Interface mutations in a minibinder against a VOC domain-containing protein

The target is a VOC domain-containing protein with the sequence: MKISILSIPVRDQEKAFRFYTEKLGFVKKIDMPLEDGNRWLTLVAEEDQMGPELLLEPSAKDFEPTKVYQKALYEAGIPVTQFNVKSVRDEYERLLPLGVKFSVEPTEMGTAVIAVFDDTCGNYIQIVEVI

The starting minibinder has the sequence: SMAAGLREYRRQLGRTRNKDQLVALARERLAYLQRALAEATDPEDRDEYERAIQSVRTLLRYADQGGPFELLLSIAMLMVKMQFSRLLSRAQRQ

This is the structural model for those sequences.
Amino acid sequence: MKISILSIPVRDQEKAFRFYTEKLGFVKKIDMPLEDGNRWLTLVAEEDQMGPELLLEPSAKDFEPTKVYQKALYEAGIPVTQFNVKSVRDEYERLLPLGVKFSVEPTEMGTAVIAVFDDTCGNYIQIVEVI
Amino acid sequence: SMAAGLREYRRQLGRTRNKDQLVALARERLAYLQRALAEATDPEDRDEYERAIQSVRTLLRYADQGGPFELLLSIAMLMVKMQFSRLLSRAQRQ
Repeated sequence: MKISILSIPVRDQEKAFRFYTEKLGFVKKIDMPLEDGNRWLTLVAEEDQMGPELLLEPSAKDFEPTKVYQKALYEAGIPVTQFNVKSVRDEYERLLPLGVKFSVEPTEMGTAVIAVFDDTCGNYIQIVEVI
Repeated sequence: SMAAGLREYRRQLGRTRNKDQLVALARERLAYLQRALAEATDPEDRDEYERAIQSVRTLLRYADQGGPFELLLSIAMLMVKMQFSRLLSRAQRQ
């Protein structure tokens, strides 16, 4: 068994697509139109294009349980997920001038460095570097 | 009920093992939805049946265009989740 697709709930798939590709550096893998302006929209890491896919899932628009959960995590400052990076400090310095807002600046936590930012799509995202 | 029928369809999707089974199930679902629409009188039920019909047609079109089984199954499951979302939102307005 291996991880193939994981999802993040987003309120607006086009806005999320632009943030995740233009600022975070993910690349599009699949973009298939569905009904009501929805898309089967998946991204991969540029350096791991055969790796796990990130589905930008439109459930945060209309599915009340998703909206409640997303809001609860966001208001509590709890990241919905985390991504591995080579250097948290370098990503912070790259992303800050792009207008990305951090709720947690680069912080050492044992053998890891972490930071947390707002994806503008209803989520906080943690990035982690294992030293 | 519409929700019960959707739960059964989702269960059947989870039992499919190849594209031929998925397409056969989708065609059965389409035929059911078309009959349900023809009998429905409530405008919200009719709207939901029409949306569900279009989703199944889109899935079948992607299958005909060469979409692989795992992709089609994943898309079908997302379509089901979105339909449950709409049904739940309607029930909460009561």

All structures and binding effects are predicted from computer-modelled interfaces, and none is measured.

The first trial introduces S55M+S74I, and the binder is now predicted to bind the target far less readily. In the starting design, S55 on helix 3 only grazes target E35, while S74 on helix 4 rests against target W40. The variant cannot be placed reliably on the target, so its contacts are unknown, and the pair does not show which mutation does the harm.

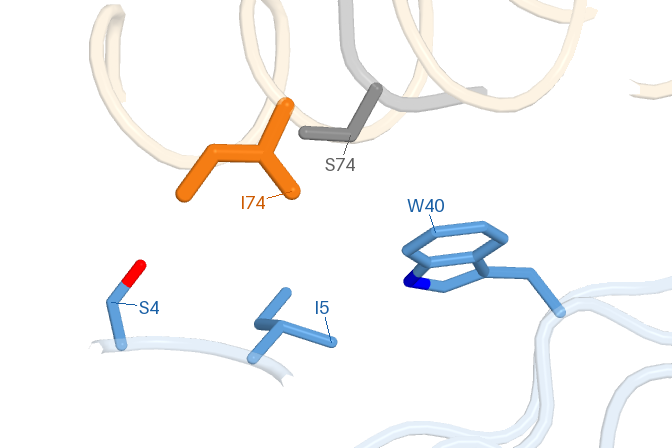
Binder mutation S74I, with the old side chain in gray, the new one in orange and target residues S4, I5 and W40 in blue. Throughout, dashed lines are the polar contacts of just the one model drawn; a bond that most other predictions lack is treated as absent in the text.

Taken on its own, L71D is predicted to disfavor binding strongly. The binder's L71, on helix 4, lies against a hydrophobic patch formed by target I30, M32 and W40. No dependable pose emerges with aspartate, probably because a short, charged side chain gives up that packing and is costly to strip of water.

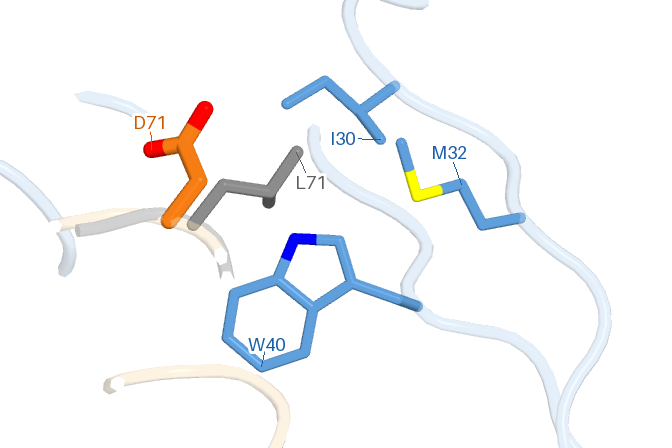
Binder mutation L71D with target residues I30, M32 and W40.

The S74I variant looks, in the model, like a far worse binder than the running best, which is still the starting design. This mutation is thus damaging even without S55M. Its binding geometry is uncertain, but a plausible inference is that serine fits closely against target W40 and leaves too little room for a branched side chain.

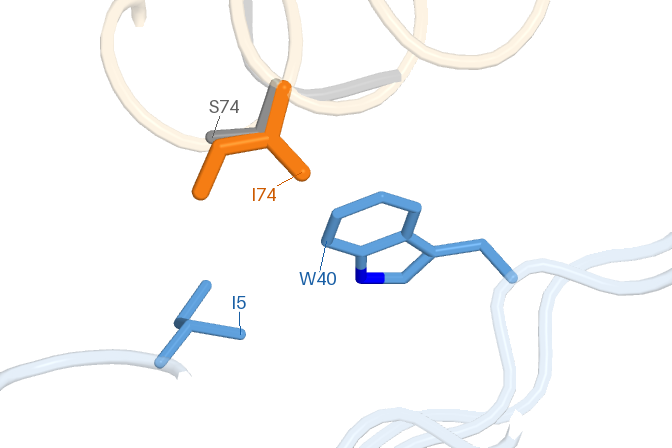
The S74I variant laid onto the earlier design's pose, with target residues I5 and W40.

Predicted binding to the target under L71F+I75V is severely impaired. Both original helix 4 residues touch target M32 and W40, and L71 also reaches target I30. The variant has no well-defined pose although both replacements are nonpolar, which suggests that this patch selects for shape as well as hydrophobicity.

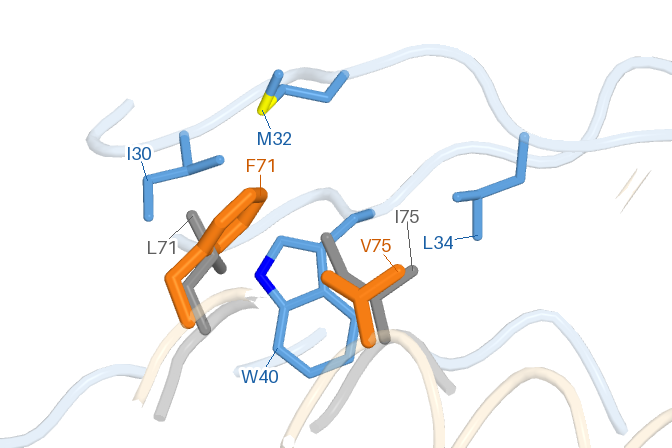
Binder mutations L71F+I75V with target residues I30, M32, L34 and W40.

With L71F+S74W, the computed affinity of the binder for the target falls sharply. The leucine and serine both border target W40, and the model offers no trustworthy arrangement for their replacements. Two aromatic rings may crowd this site, in keeping with the result for S74I, though their separate effects are unknown.

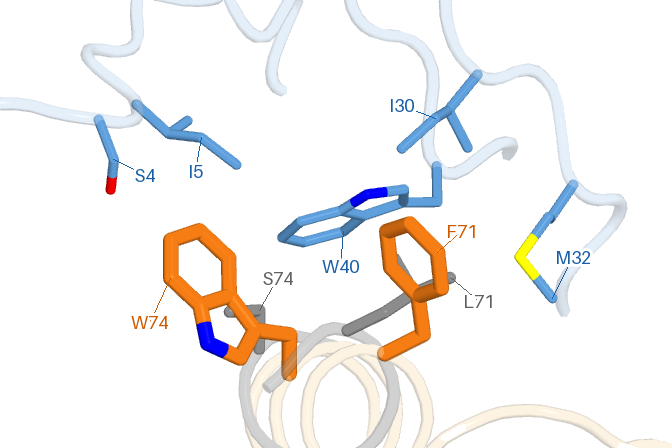
Binder mutations L71F+S74W with target residues including I30, M32 and W40.

The next trial introduces Q54R+K81R, and the binder is expected to bind less readily. Q54 on helix 3 leans on target E35, while K81 on helix 4 lies along target E57 and forms a salt bridge with it. Arginine could in principle pair with either glutamate, and without a reliable pose the contacts do not explain the loss.

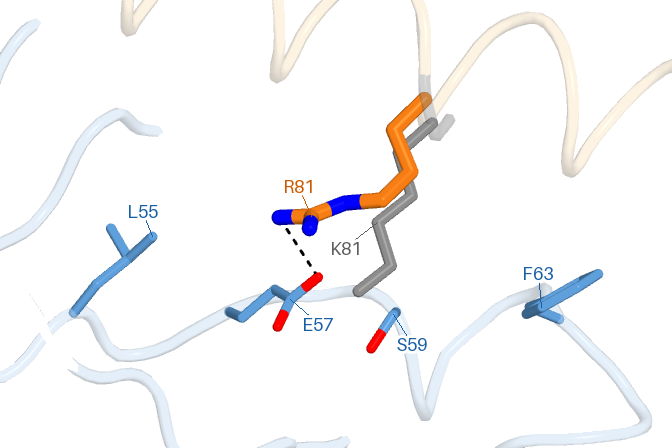
Binder mutation K81R with target residues L55, E57, S59 and F63.

Taken as a pair, R51Y+S55Y appears in the model to disfavor binding. On helix 3, R51 forms a salt bridge with target D36, and S55 sits at the edge of target E35. The tyrosines cannot be located with confidence, but neither carries a positive charge, so losing the salt bridge is one likely cost.

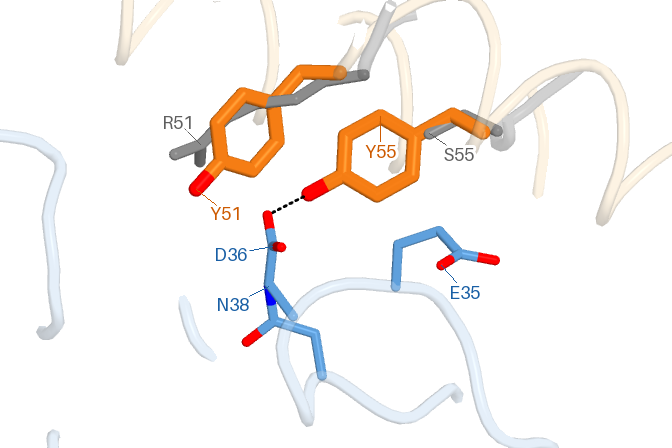
Binder mutations R51Y+S55Y with target residues E35, D36 and N38.

The L78M variant is predicted to be a worse binder than the running best. L78 on helix 4 sits against target W40 and E57, whereas the methionine variant has no settled placement. Methionine is similar in size but unbranched and more flexible, so it may fill this space less firmly.

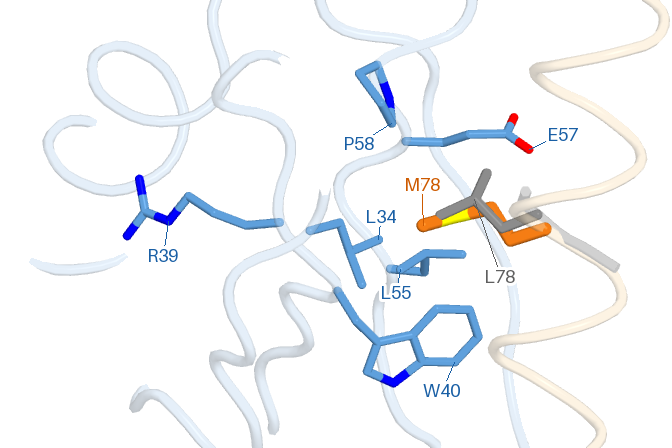
Binder mutation L78M with target residues including W40, L55 and E57.

Modelled binding under Q54N+K81S is greatly impaired. Both mutations shorten side chains that touch target glutamates, E35 for Q54 and E57 for K81. The new contacts are undetermined, but serine has neither the reach nor the charge to keep the salt bridge to E57, which may account for part of the loss.

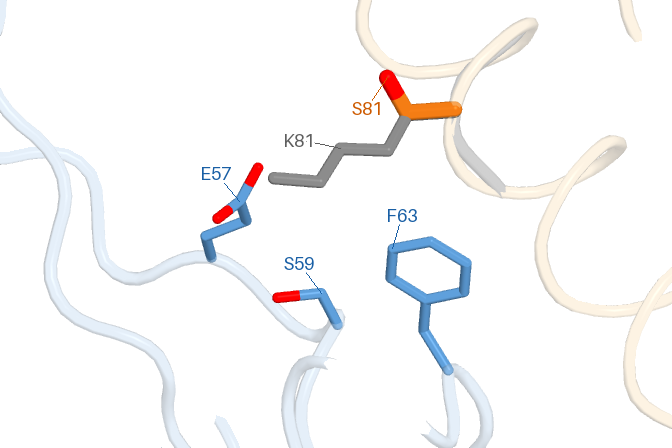
Binder mutation K81S, with the variant laid onto the earlier design's pose, beside target residues E57, S59 and F63.

With S85Q, the predicted affinity for the target rises. S85 on helix 4 makes a hydrogen bond to the backbone of target D62 and touches target F63. Glutamine gives up that bond but stays against F63, and elsewhere binder S55 gains a hydrogen bond to target E35. The longer side chain may cover the aromatic ring better or subtly reseat the binder. S85Q is carried forward in the new running best.

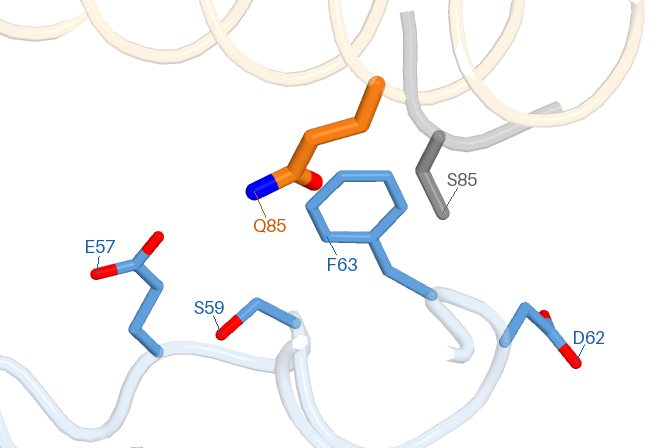
Binder mutation S85Q with target residues E57, S59, D62 and F63.

L78V is introduced on this background, and the binder is now predicted to bind less readily. Valine keeps the contact with target W40 but no longer reaches target E57, and binder L71 loses its contact with target M32. The shorter side chain probably underfills the site, with effects that spread along helix 4.

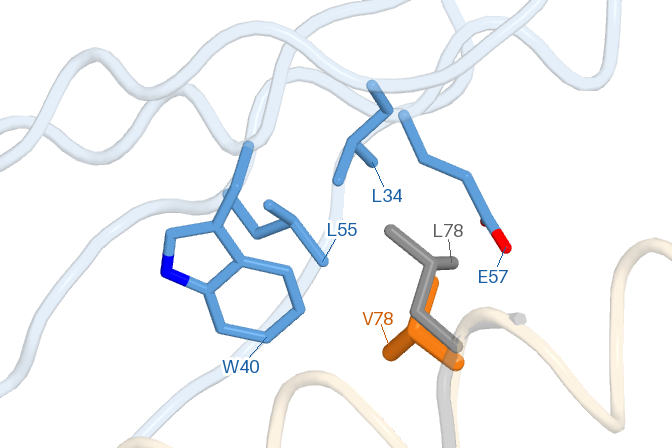
Binder mutation L78V with target residues L34, W40, L55 and E57.

Taken together, Q54T+Y62L is computed to disfavor binding. Threonine still touches target E35, as glutamine does. Y62 on helix 3 both covers target M32 and makes a hydrogen bond to the backbone of target P33, whereas leucine retains only the packing. Binder T58 also trades its hydrogen bond to target E35 for contact with target L34, and binder I75 parts from M32. The lost hydrogen bonds may matter for holding helix 3 in place.

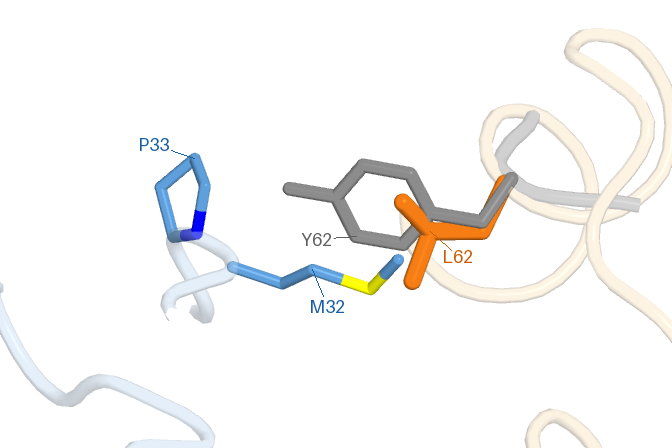
Binder mutation Y62L with target residues M32 and P33.

The Q54R+I75Y variant is modelled as a much worse binder than the running best. Q54 lies beside target E35 and I75 nestles against target M32 and W40, but no credible pose is found for the variant. A bulky tyrosine may disrupt the hydrophobic packing, although this trial does not isolate it.

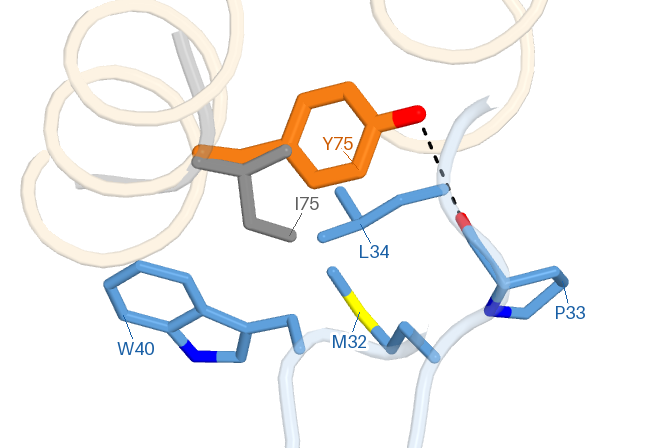
Binder mutation I75Y with target residues M32, P33, L34 and W40.

Predicted binding under Q54R+G67E is improved. R54 keeps the contact with target E35 and brings a positive charge near it, though without a salt bridge. G67, in a binder loop, has no lasting contact with the target, whereas E67 reaches target M32. Either mutation could supply the gain, and both enter the running best. Since arginine is acceptable here, K81R and I75Y become the likelier causes of the earlier losses involving Q54R.

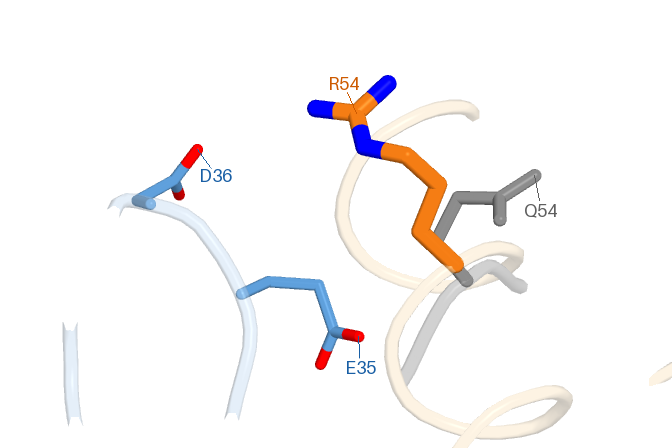
Binder mutation Q54R with target residues E35 and D36.

With S55L+Y62F, the expected affinity falls steeply. Leucine presses against target E35, which serine only brushes. Phenylalanine stays on target M32 but lacks the hydroxyl that bonds to the backbone of target P33. Both replacements tried for Y62 lose this bond and accompany a decline, which suggests that it matters, although leucine beside an acidic residue may add its own penalty.

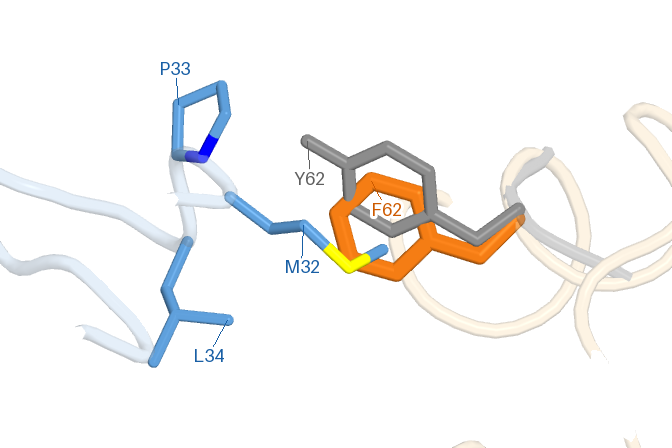
Binder mutation Y62F with target residues M32, P33 and L34.

The next trial introduces L78F+M82I, and the binder is predicted to bind about as before. Where leucine meets target W40 and E57, phenylalanine spreads across target L34, W40, L55 and P58. One turn along helix 4, M82 only skims target L34, N38 and P58, while isoleucine settles on N38. The broader packing brings no net gain, perhaps because the mutations offset each other, and neither is kept from this trial.

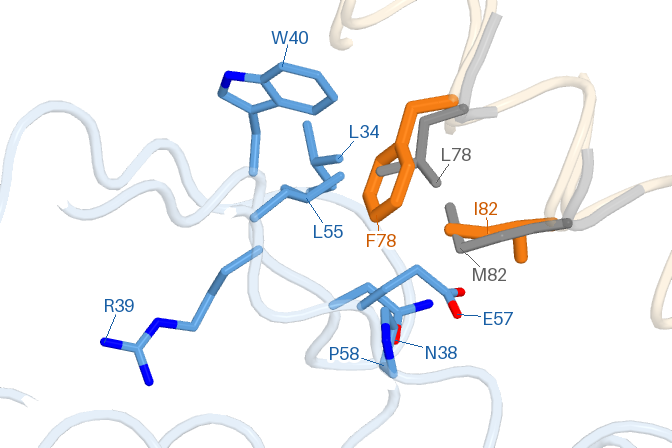
Binder mutations L78F+M82I with target residues including L34, N38, W40, L55 and P58.

Taken as a pair, L78F+L88W appears in the model to favor binding. F78 again contacts target L34, W40, L55 and P58. Farther along helix 4, tryptophan keeps the contact that L88 makes with target F63 and extends to target P65. The larger rings probably bury more nonpolar surface, though neither mutation is tested alone. Both are carried into the running best.

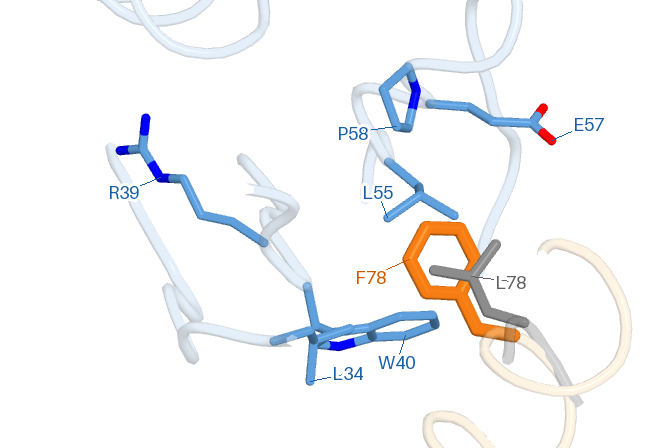
Binder mutation L78F with target residues including L34, W40, L55 and P58.

The S55Y+F78M variant is predicted to be neither a better nor a worse binder than the running best. Unlike serine, tyrosine lies against target E35 and D36 and makes hydrogen bonds to the E35 backbone and to target D36 and N38. Binder R54 also gains a salt bridge to E35, and binder T58 a contact with target L34. Methionine, however, keeps target W40 and L55 while losing L34 and P58. Gains on helix 3 may cancel losses on helix 4, and the running best is unchanged.

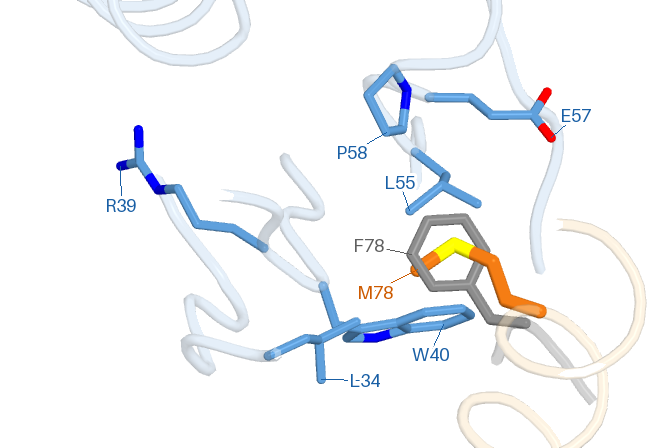
Binder mutation F78M with target residues including L34, W40, L55 and P58.

Computed binding under S55K is impaired. Serine has only marginal contact with target E35, whereas lysine forms a salt bridge with target D36, so the contacts alone do not explain the result. Binder R51 already pairs with D36, and a further positive charge near R51 and R54 may cost more in repulsion and desolvation than it returns.

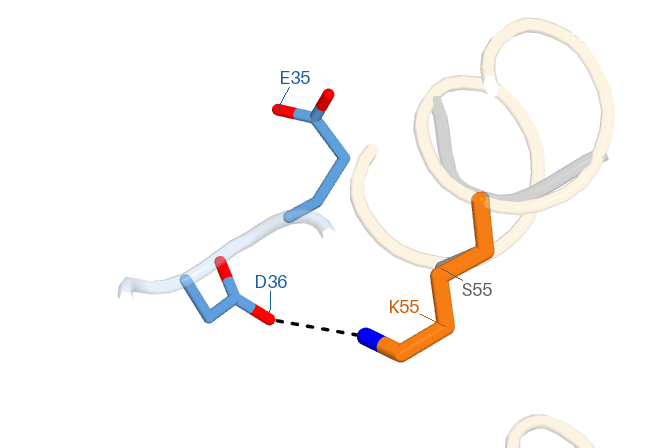
Binder mutation S55K with target residues E35 and D36.

The overall best design carries Q54R+G67E+L78F+S85Q+L88W. Its interface is modelled with confidence, and it is predicted to bind far better than the starting design. Its sequence is: SMAAGLREYRRQLGRTRNKDQLVALARERLAYLQRALAEATDPEDRDEYERAIRSVRTLLRYADQGEPFELLLSIAMFMVKMQFQRLWSRAQRQ

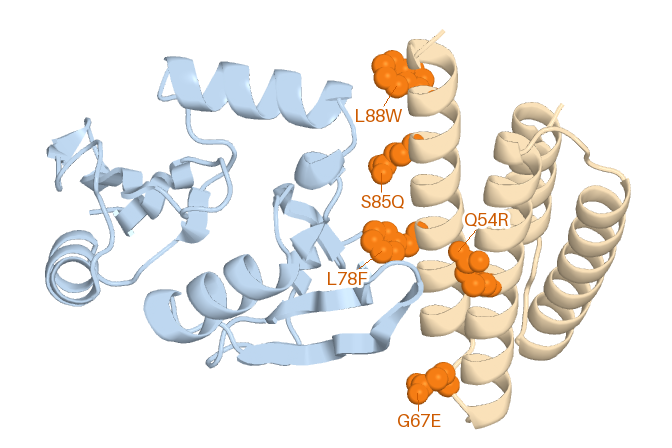
The whole final complex, with the target in pale blue, the binder in pale orange and the side chains that differ from the start as orange spheres.

The predictions favor a binder whose helix 4 fits closely around target W40 and the neighboring I30 and M32, with leucine at position 71, a small serine at 74 and isoleucine at 75. They disfavor aspartate at 71 and bulk at 74, and every variant that resizes 71 or 75 fares poorly. Larger side chains suit the later part of the helix: F78 on target L34, W40, L55 and P58, Q85 on target F63, and W88 on target F63 and P65. Of these, only Q85 is shown to help alone, while valine and methionine at 78 each fall short of leucine. Between them, the binder retains M82 against target N38.

Around this core, the predictions favor specific polar partners. Binder R51 and K81 form salt bridges with target D36 and E57, respectively, T58 bonds to target E35, and Y62 offers a ring to target M32 and a hydroxyl to the backbone of target P33. Binder R54 and E67 are favored as a pair, against target E35 and M32. Replacing R51, Y62 or K81 is best avoided, although that evidence comes from paired mutations. Position 55 can remain serine, since lysine there lowers predicted binding despite adding a salt bridge.